Replacement series for a minibinder against Helicobacter acylphosphatase

Target, Helicobacter acylphosphatase: MIKTLKIKVTGKVQGVGYRKFSKAKADALKITGWSKNLSDGSVEIYAQGDGVHLENFLSLLKTGPIKAQVEDVKFETIADQNFSHFEILE

Starting minibinder: DNVADAVAAGKKLTPAEIARAIREADDLVRKKFGMTFSELLKNKELFGIYADGMRDAYKSLVNKYGVDFSKYSEEESLKIAFYVMFELEARQ

All structures and binding effects here are predicted in silico, and none is measured.

1. The first round makes I49S, Y50G and F82V in the starting binder. I49 rests against target F21, L60 and T63 and has a backbone hydrogen bond to K25. Y50 hydrogen-bonds to the target's G64 backbone and touches P65, while F82 touches target I66. Predicted annotation for the trio: strongly affinity-reducing. The variant cannot be placed reliably on the target. Removing three large side chains probably costs much of the buried surface, though their shares cannot be separated.

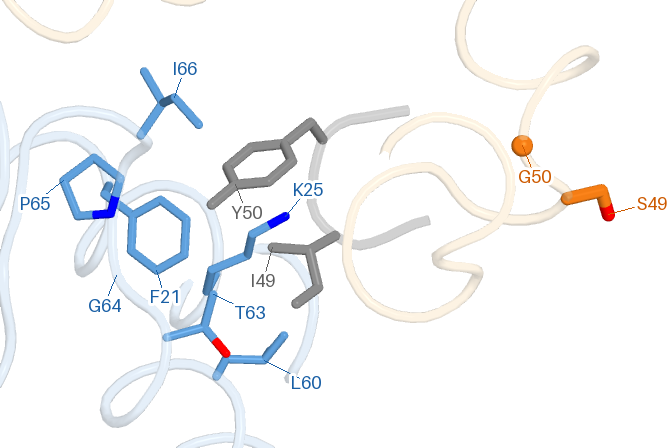
I49S and Y50G overlaid on the parent's pose, with old side chains gray, new ones orange, and target F21, K25, L60 and T63 to I66 blue. Each close-up shows one of several predicted models, with close polar atoms joined by dashes; the text follows the consensus of the predictions, so the two can differ.

2. F82H, E89Q and Q92M are combined. In the parent sequence, still the starting binder, F82 meets target I66, E89 grazes target G17, K20 and P65, and the terminal Q92 lies against target K20. The entry for this set lists its predicted effect on binding as very unfavorable. No dependable binding geometry emerges. A more polar ring beside target I66, or the loss of a negative charge near target K20, could contribute.

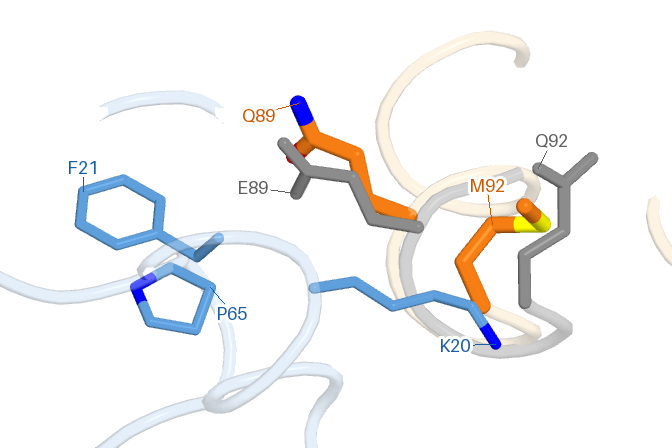
E89Q and Q92M overlaid on the parent's pose, near target K20, F21 and P65.

3. This round makes L28Q, F82N and Q92W. Binder L28, on helix 2, touches target I66 and K67; F82 shares I66, and Q92 meets target K20. Our model estimates that these replacements greatly diminish binding. The arrangement of the complex is uncertain. Two nonpolar neighbors of target I66 become amides, which plausibly suit an isoleucine poorly, but no replacement is isolated.

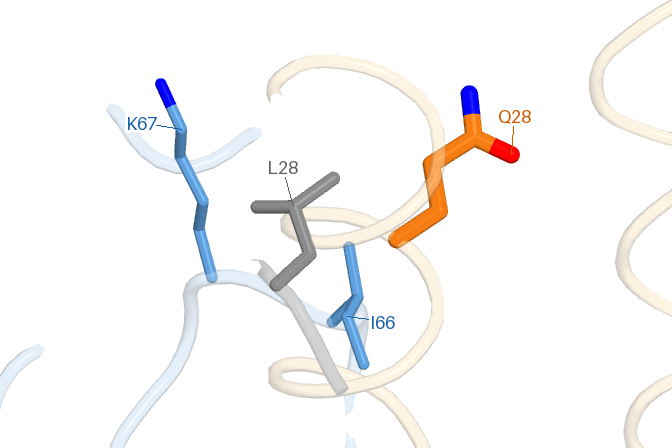
L28Q overlaid on the parent's pose, beside target I66 and K67.

4. Y50S is made alone. The tyrosine, on binder helix 4, hydrogen-bonds to the target's G64 backbone and leans on P65. For the Y50S variant, the predicted strength of binding shrinks sharply. The model finds no convincing placement. Serine keeps a hydroxyl but is probably too short to reach the same backbone, and it has no ring to set against the proline.

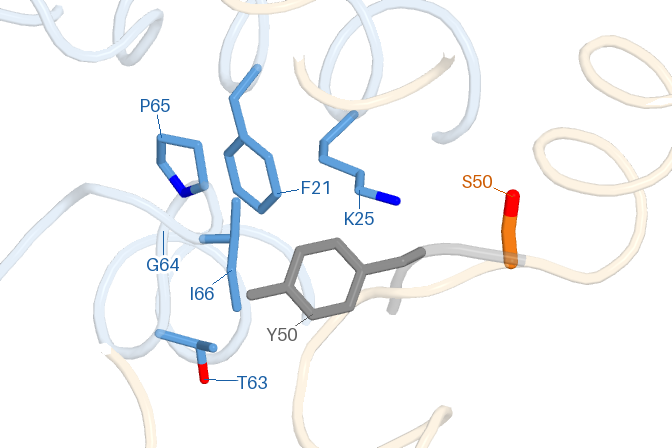
Y50S overlaid on the parent's pose, with target F21, K25 and T63 to I66.

5. Here K32V, Y50F and R91Q are examined. Binder K32, on helix 2, hydrogen-bonds to the backbone of target T63 and A68 and touches T63, P65 and I66. Y50 engages target G64 and P65, while R91 has no consistent partner on the target. Predicted binding is greatly diminished by the combination. New contacts cannot be assigned. Both K32V and Y50F remove groups that hydrogen-bond to the target backbone, so either or both may be responsible.

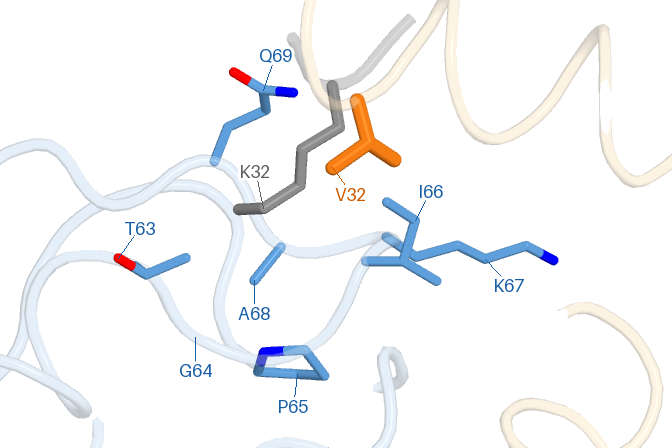
K32V overlaid on the parent's pose, along target T63 to Q69.

6. F86V replaces a phenylalanine on binder helix 5 that lies against target I66 and K67. The modelled outcome of F86V for engagement of the target is a large improvement. V86 keeps both contacts with a smaller side chain. In this variant binder K32 also bonds to the target's P65 backbone, and binder Y50 also touches target I66, so less bulk may let the target loop seat more closely. The F86V variant becomes the parent sequence.

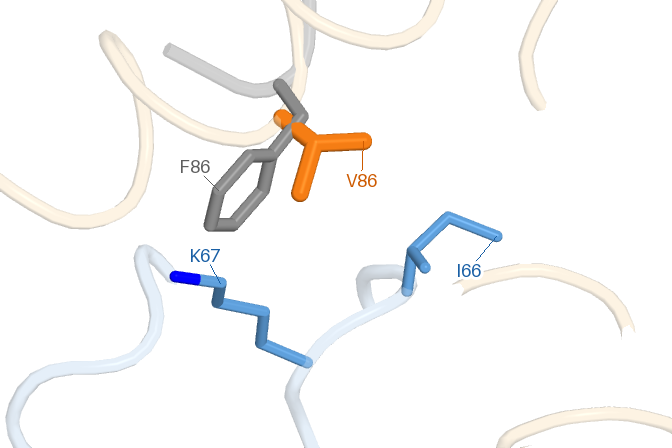
F86V beside target I66 and K67.

7. K32N changes the binder lysine that now hydrogen-bonds to the backbone of target T63, P65 and A68 and lies along T63 and I66. Predicted annotation for K32N: strongly affinity-reducing. The complex is too uncertain to read contacts from. Lysine's long, flexible chain can bring a charged amine among several backbone carbonyls, and the short, neutral asparagine probably cannot do the same.

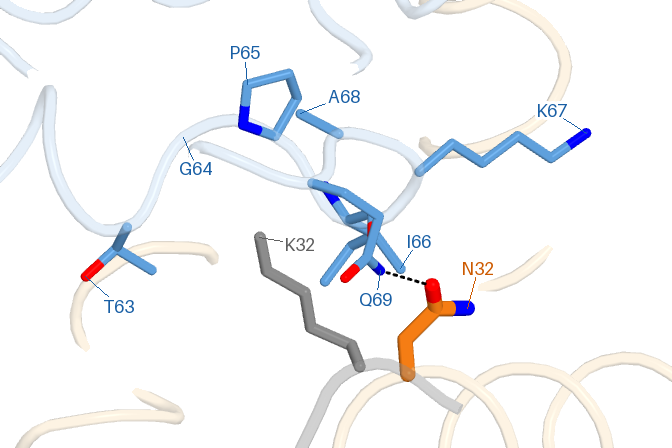
K32N with target T63 to Q69.

8. Y50A removes the binder side chain that bonds to the target's G64 backbone and covers P65 and I66. The entry for Y50A lists its computed effect on binding as very unfavorable. A50 retains only the I66 contact, and binder F33 and I49 both lose touch with target T63. A new salt bridge between binder D52 and target K25 does not compensate. The tyrosine seems to help position its neighbors as well as making its own contacts.

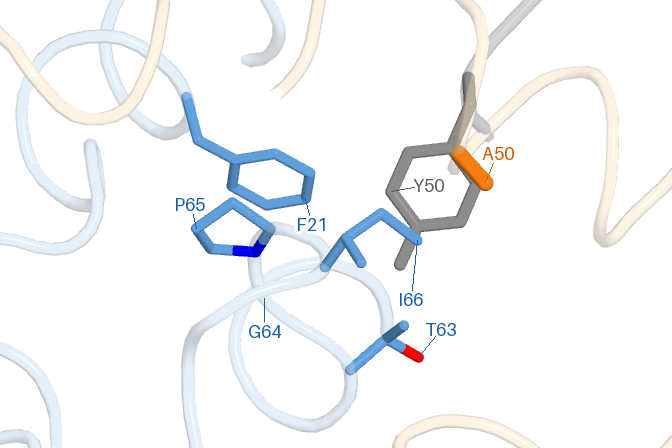
Y50A with target F21 and T63 to I66.

9. A90Y enlarges a residue near the end of binder helix 5 that touches target V16. Our model estimates that A90Y diminishes binding. Y90 contacts target F21 instead of V16. The ring may be too large for the space beside V16, and its new contact apparently does not repay the move.

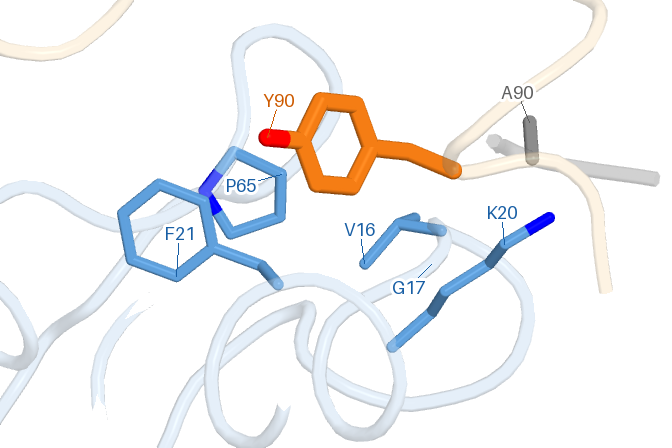
A90Y with the parent overlaid on the variant's pose, near target V16, G17, K20, F21 and P65.

10. K32W puts tryptophan in place of the binder lysine bonded to the backbone of target T63, P65 and A68. For the K32W variant, the expected strength of binding shrinks greatly. No trustworthy pose results. A rigid indole with a single donor is unlikely to reproduce the amine's bonds; together with K32N, this suggests that neither bulk nor polarity alone is enough.

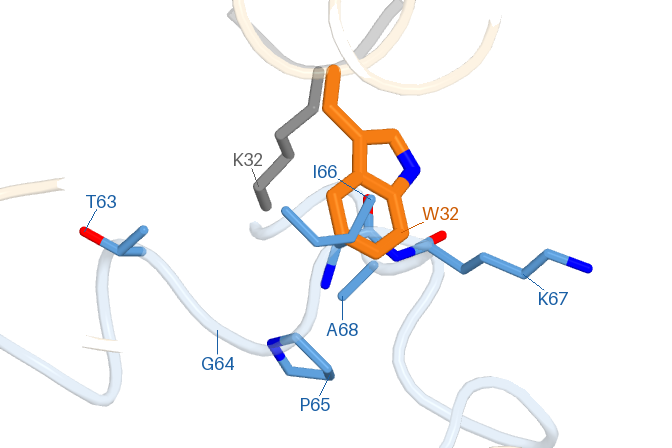
K32W overlaid on the parent's pose, along target T63 to A68.

11. Here K32H, Y50Q and L88R are examined. Binder K32 and Y50 supply hydrogen bonds to the target backbone between T63 and A68, while L88, on helix 5, only brushes target K20. Computed binding is severely diminished by the set. The binder's position is left unresolved. Histidine and glutamine can both donate hydrogen bonds, but probably lack the reach of the residues they replace. The part played by L88R is unknown.

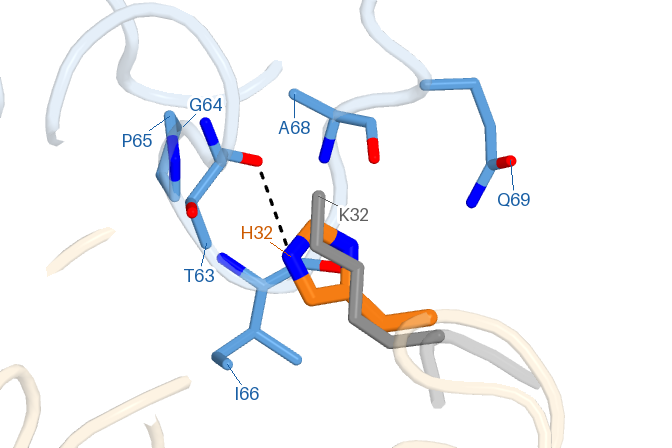
K32H with target T63 to I66, A68 and Q69.

12. Y50L substitutes an aliphatic side chain for the binder tyrosine at target G64, P65 and I66. The predicted outcome of Y50L for engagement of the target is a large loss. Like alanine, L50 touches I66 but has neither the G64 hydrogen bond nor the P65 contact. Hydrophobicity by itself appears insufficient here.

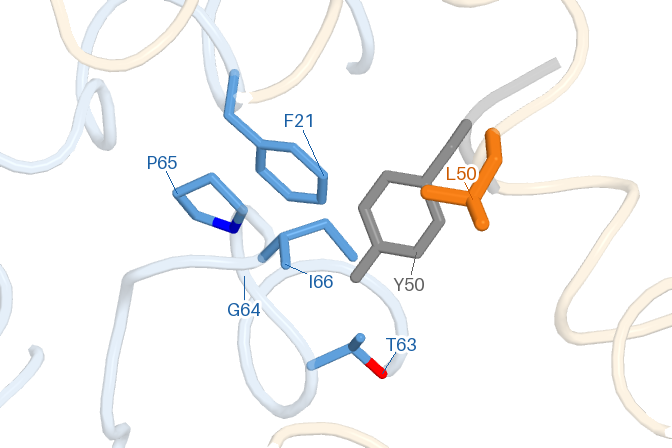
Y50L with target F21 and T63 to I66.

13. F33Y, L88V and A90M are combined. Binder F33, on helix 2, sits against target T63 and I66, L88 skims target K20, and A90 meets target V16. Predicted annotation for the three: strongly affinity-reducing. Y33 keeps I66 but loses T63, V88 gains a backbone hydrogen bond to K20, and M90 reaches target K67 as well as V16. Elsewhere, binder Y50 loses target G64 and P65, and binder E87 loses its salt bridge to target K67. These losses likely outweigh the gains at the edge, though which replacement causes them is unclear.

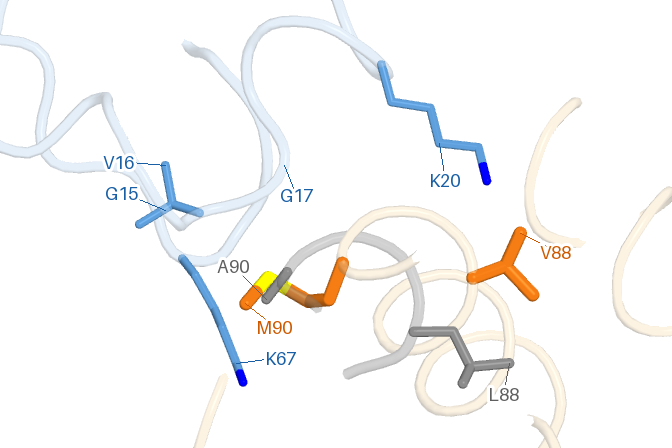
A90M and L88V with target G15, V16, G17, K20 and K67.

14. L88Q makes a polar residue of the binder leucine that only just reaches target K20. The entry for L88Q lists its predicted effect on binding as essentially null. Q88 has the same marginal contact, which suggests that this side chain contributes little to the interface. The replacement is not carried forward.

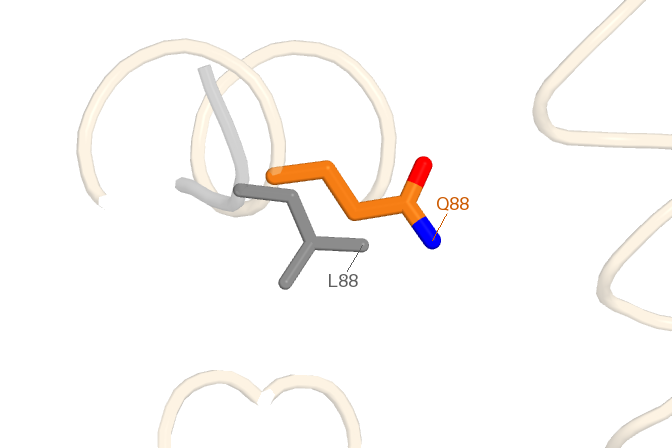
L88Q, with no target residue near enough to be drawn.

15. This round makes L40F, L61A and A90S. Binder L40, on helix 3, and L61, on helix 4, have no persistent contact with the target; A90 touches target V16. Our model estimates that the combination boosts binding. S90 keeps V16 and adds target K67, while F40 and A61 stay out of the interface. Serine may be small enough to fit beside V16, but the other two replacements could act through the binder's own packing, so none can be credited alone. All three join F86V in the parent sequence.

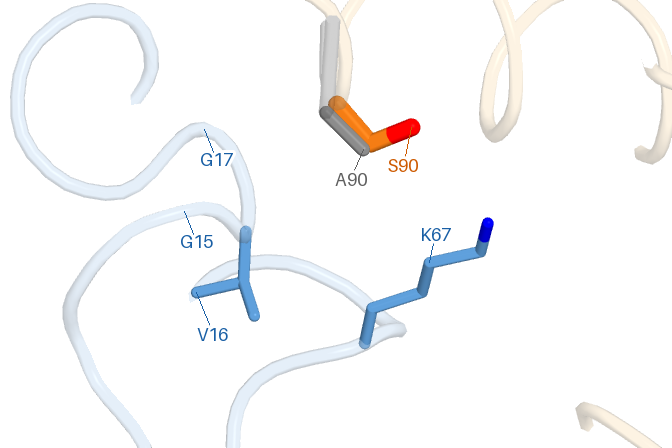
A90S with target G15, V16, G17 and K67.

16. Y50W, F82V and Q92H are made together. Binder Y50 engages target G64, P65 and I66, F82 also meets I66, and Q92 rests on target K20. For this variant, the modelled strength of binding shrinks steeply. Its placement is unreliable. Tryptophan is aromatic but holds its donor in a different place from tyrosine, and valine at 82 may fall short of target I66; either could matter.

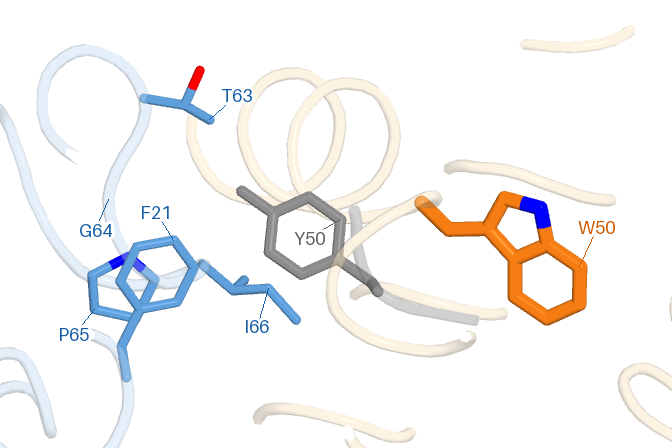
Y50W with target F21 and T63 to I66.

17. Here Y50T is examined, again at the binder residue that bonds to target G64 and lies over P65 and I66. Predicted binding is heavily diminished by it. The model does not settle on a credible complex. As with serine, a hydroxyl close to the helix probably cannot stand in for one at the far end of a ring.

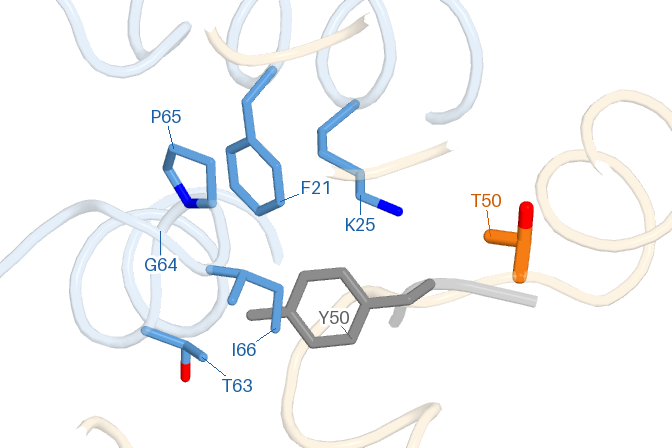
Y50T overlaid on the parent's pose, with target F21, K25 and T63 to I66.

18. Y50E, F82R and M85I change three binder residues around target I66. Y50 and F82 press against it, Y50 also engaging target G64 and P65, while M85 makes only glancing contact. The computed outcome for engagement of the target is a large loss. No contacts can be stated with confidence. Burying charged groups against an isoleucine and a proline is likely costly, although the individual effects are not resolved.

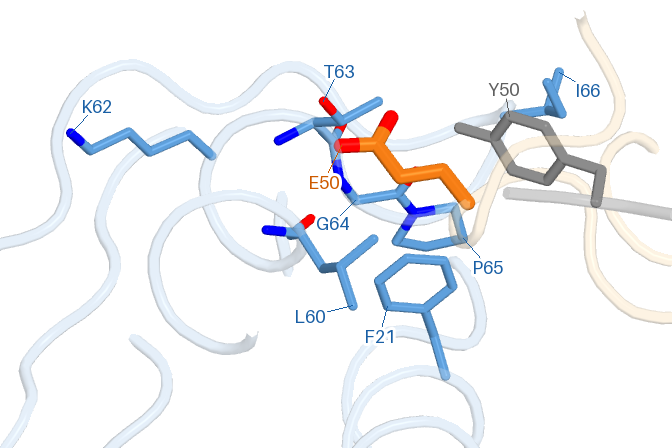
Y50E overlaid on the parent's pose, with target F21, L60 and K62 to I66.

19. A8D, K31E and I49P are combined. Binder A8, on helix 1, has no regular target contact, and K31, on helix 2, grazes target Q69. I49 touches target F21, L60 and T63 and has a backbone hydrogen bond to K25. Predicted annotation for the set: strongly affinity-reducing. P49 keeps the K25 bond and L60 but loses F21 and T63, and neither D8 nor E31 holds a target contact. Lost packing and proline's tendency to distort a helix are plausible causes, though the added negative charge may also count.

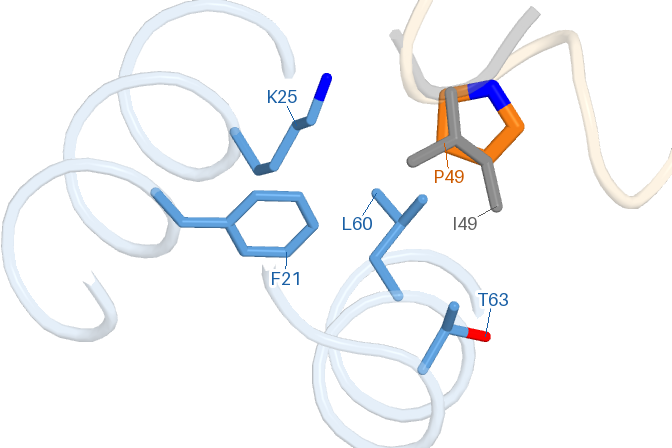
I49P with target F21, K25, L60 and T63.

The best design in the series is the round 15 variant, which carries L40F, L61A, F86V and A90S. It is predicted to bind far better than the starting binder, and its interface is modelled with confidence.

Final sequence: DNVADAVAAGKKLTPAEIARAIREADDLVRKKFGMTFSEFLKNKELFGIYADGMRDAYKSAVNKYGVDFSKYSEEESLKIAFYVMVELESRQ

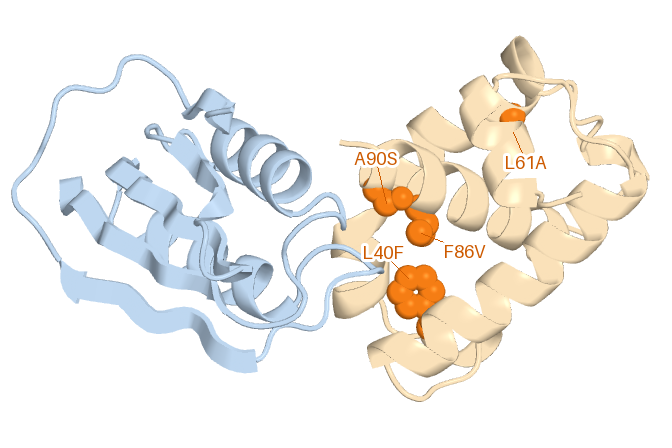
The whole final complex, with the target pale blue, the binder pale orange and the side chains that differ from the start as orange spheres.

The predictions favor a binder that holds the target's T63 to A68 segment by hydrogen-bonding to its backbone and surrounding I66 with nonpolar side chains. That means lysine at binder position 32, for its reach and amine, and tyrosine at 50, for its ring and hydroxyl. Every variant that alters either fares far worse. Binder L28, F33 and F82 enclose target I66, and binder I49 covers target F21, L60 and T63. Hydrophobic residues appear preferable at these four positions, although each is changed only in combination. Binder E87 adds a salt bridge to target K67.

On binder helix 5, the predictions favor modest size at two sites: valine over phenylalanine at 86, the clearest single gain, and a small residue such as serine or alanine at 90, beside target V16. Position 88 tolerates glutamine. The changes to avoid are losing the backbone hydrogen bonds from 32 and 50, placing large rings at 86 or 90 and, on less direct evidence, shortening I49 or making the hydrophobic residues around target I66 polar or charged.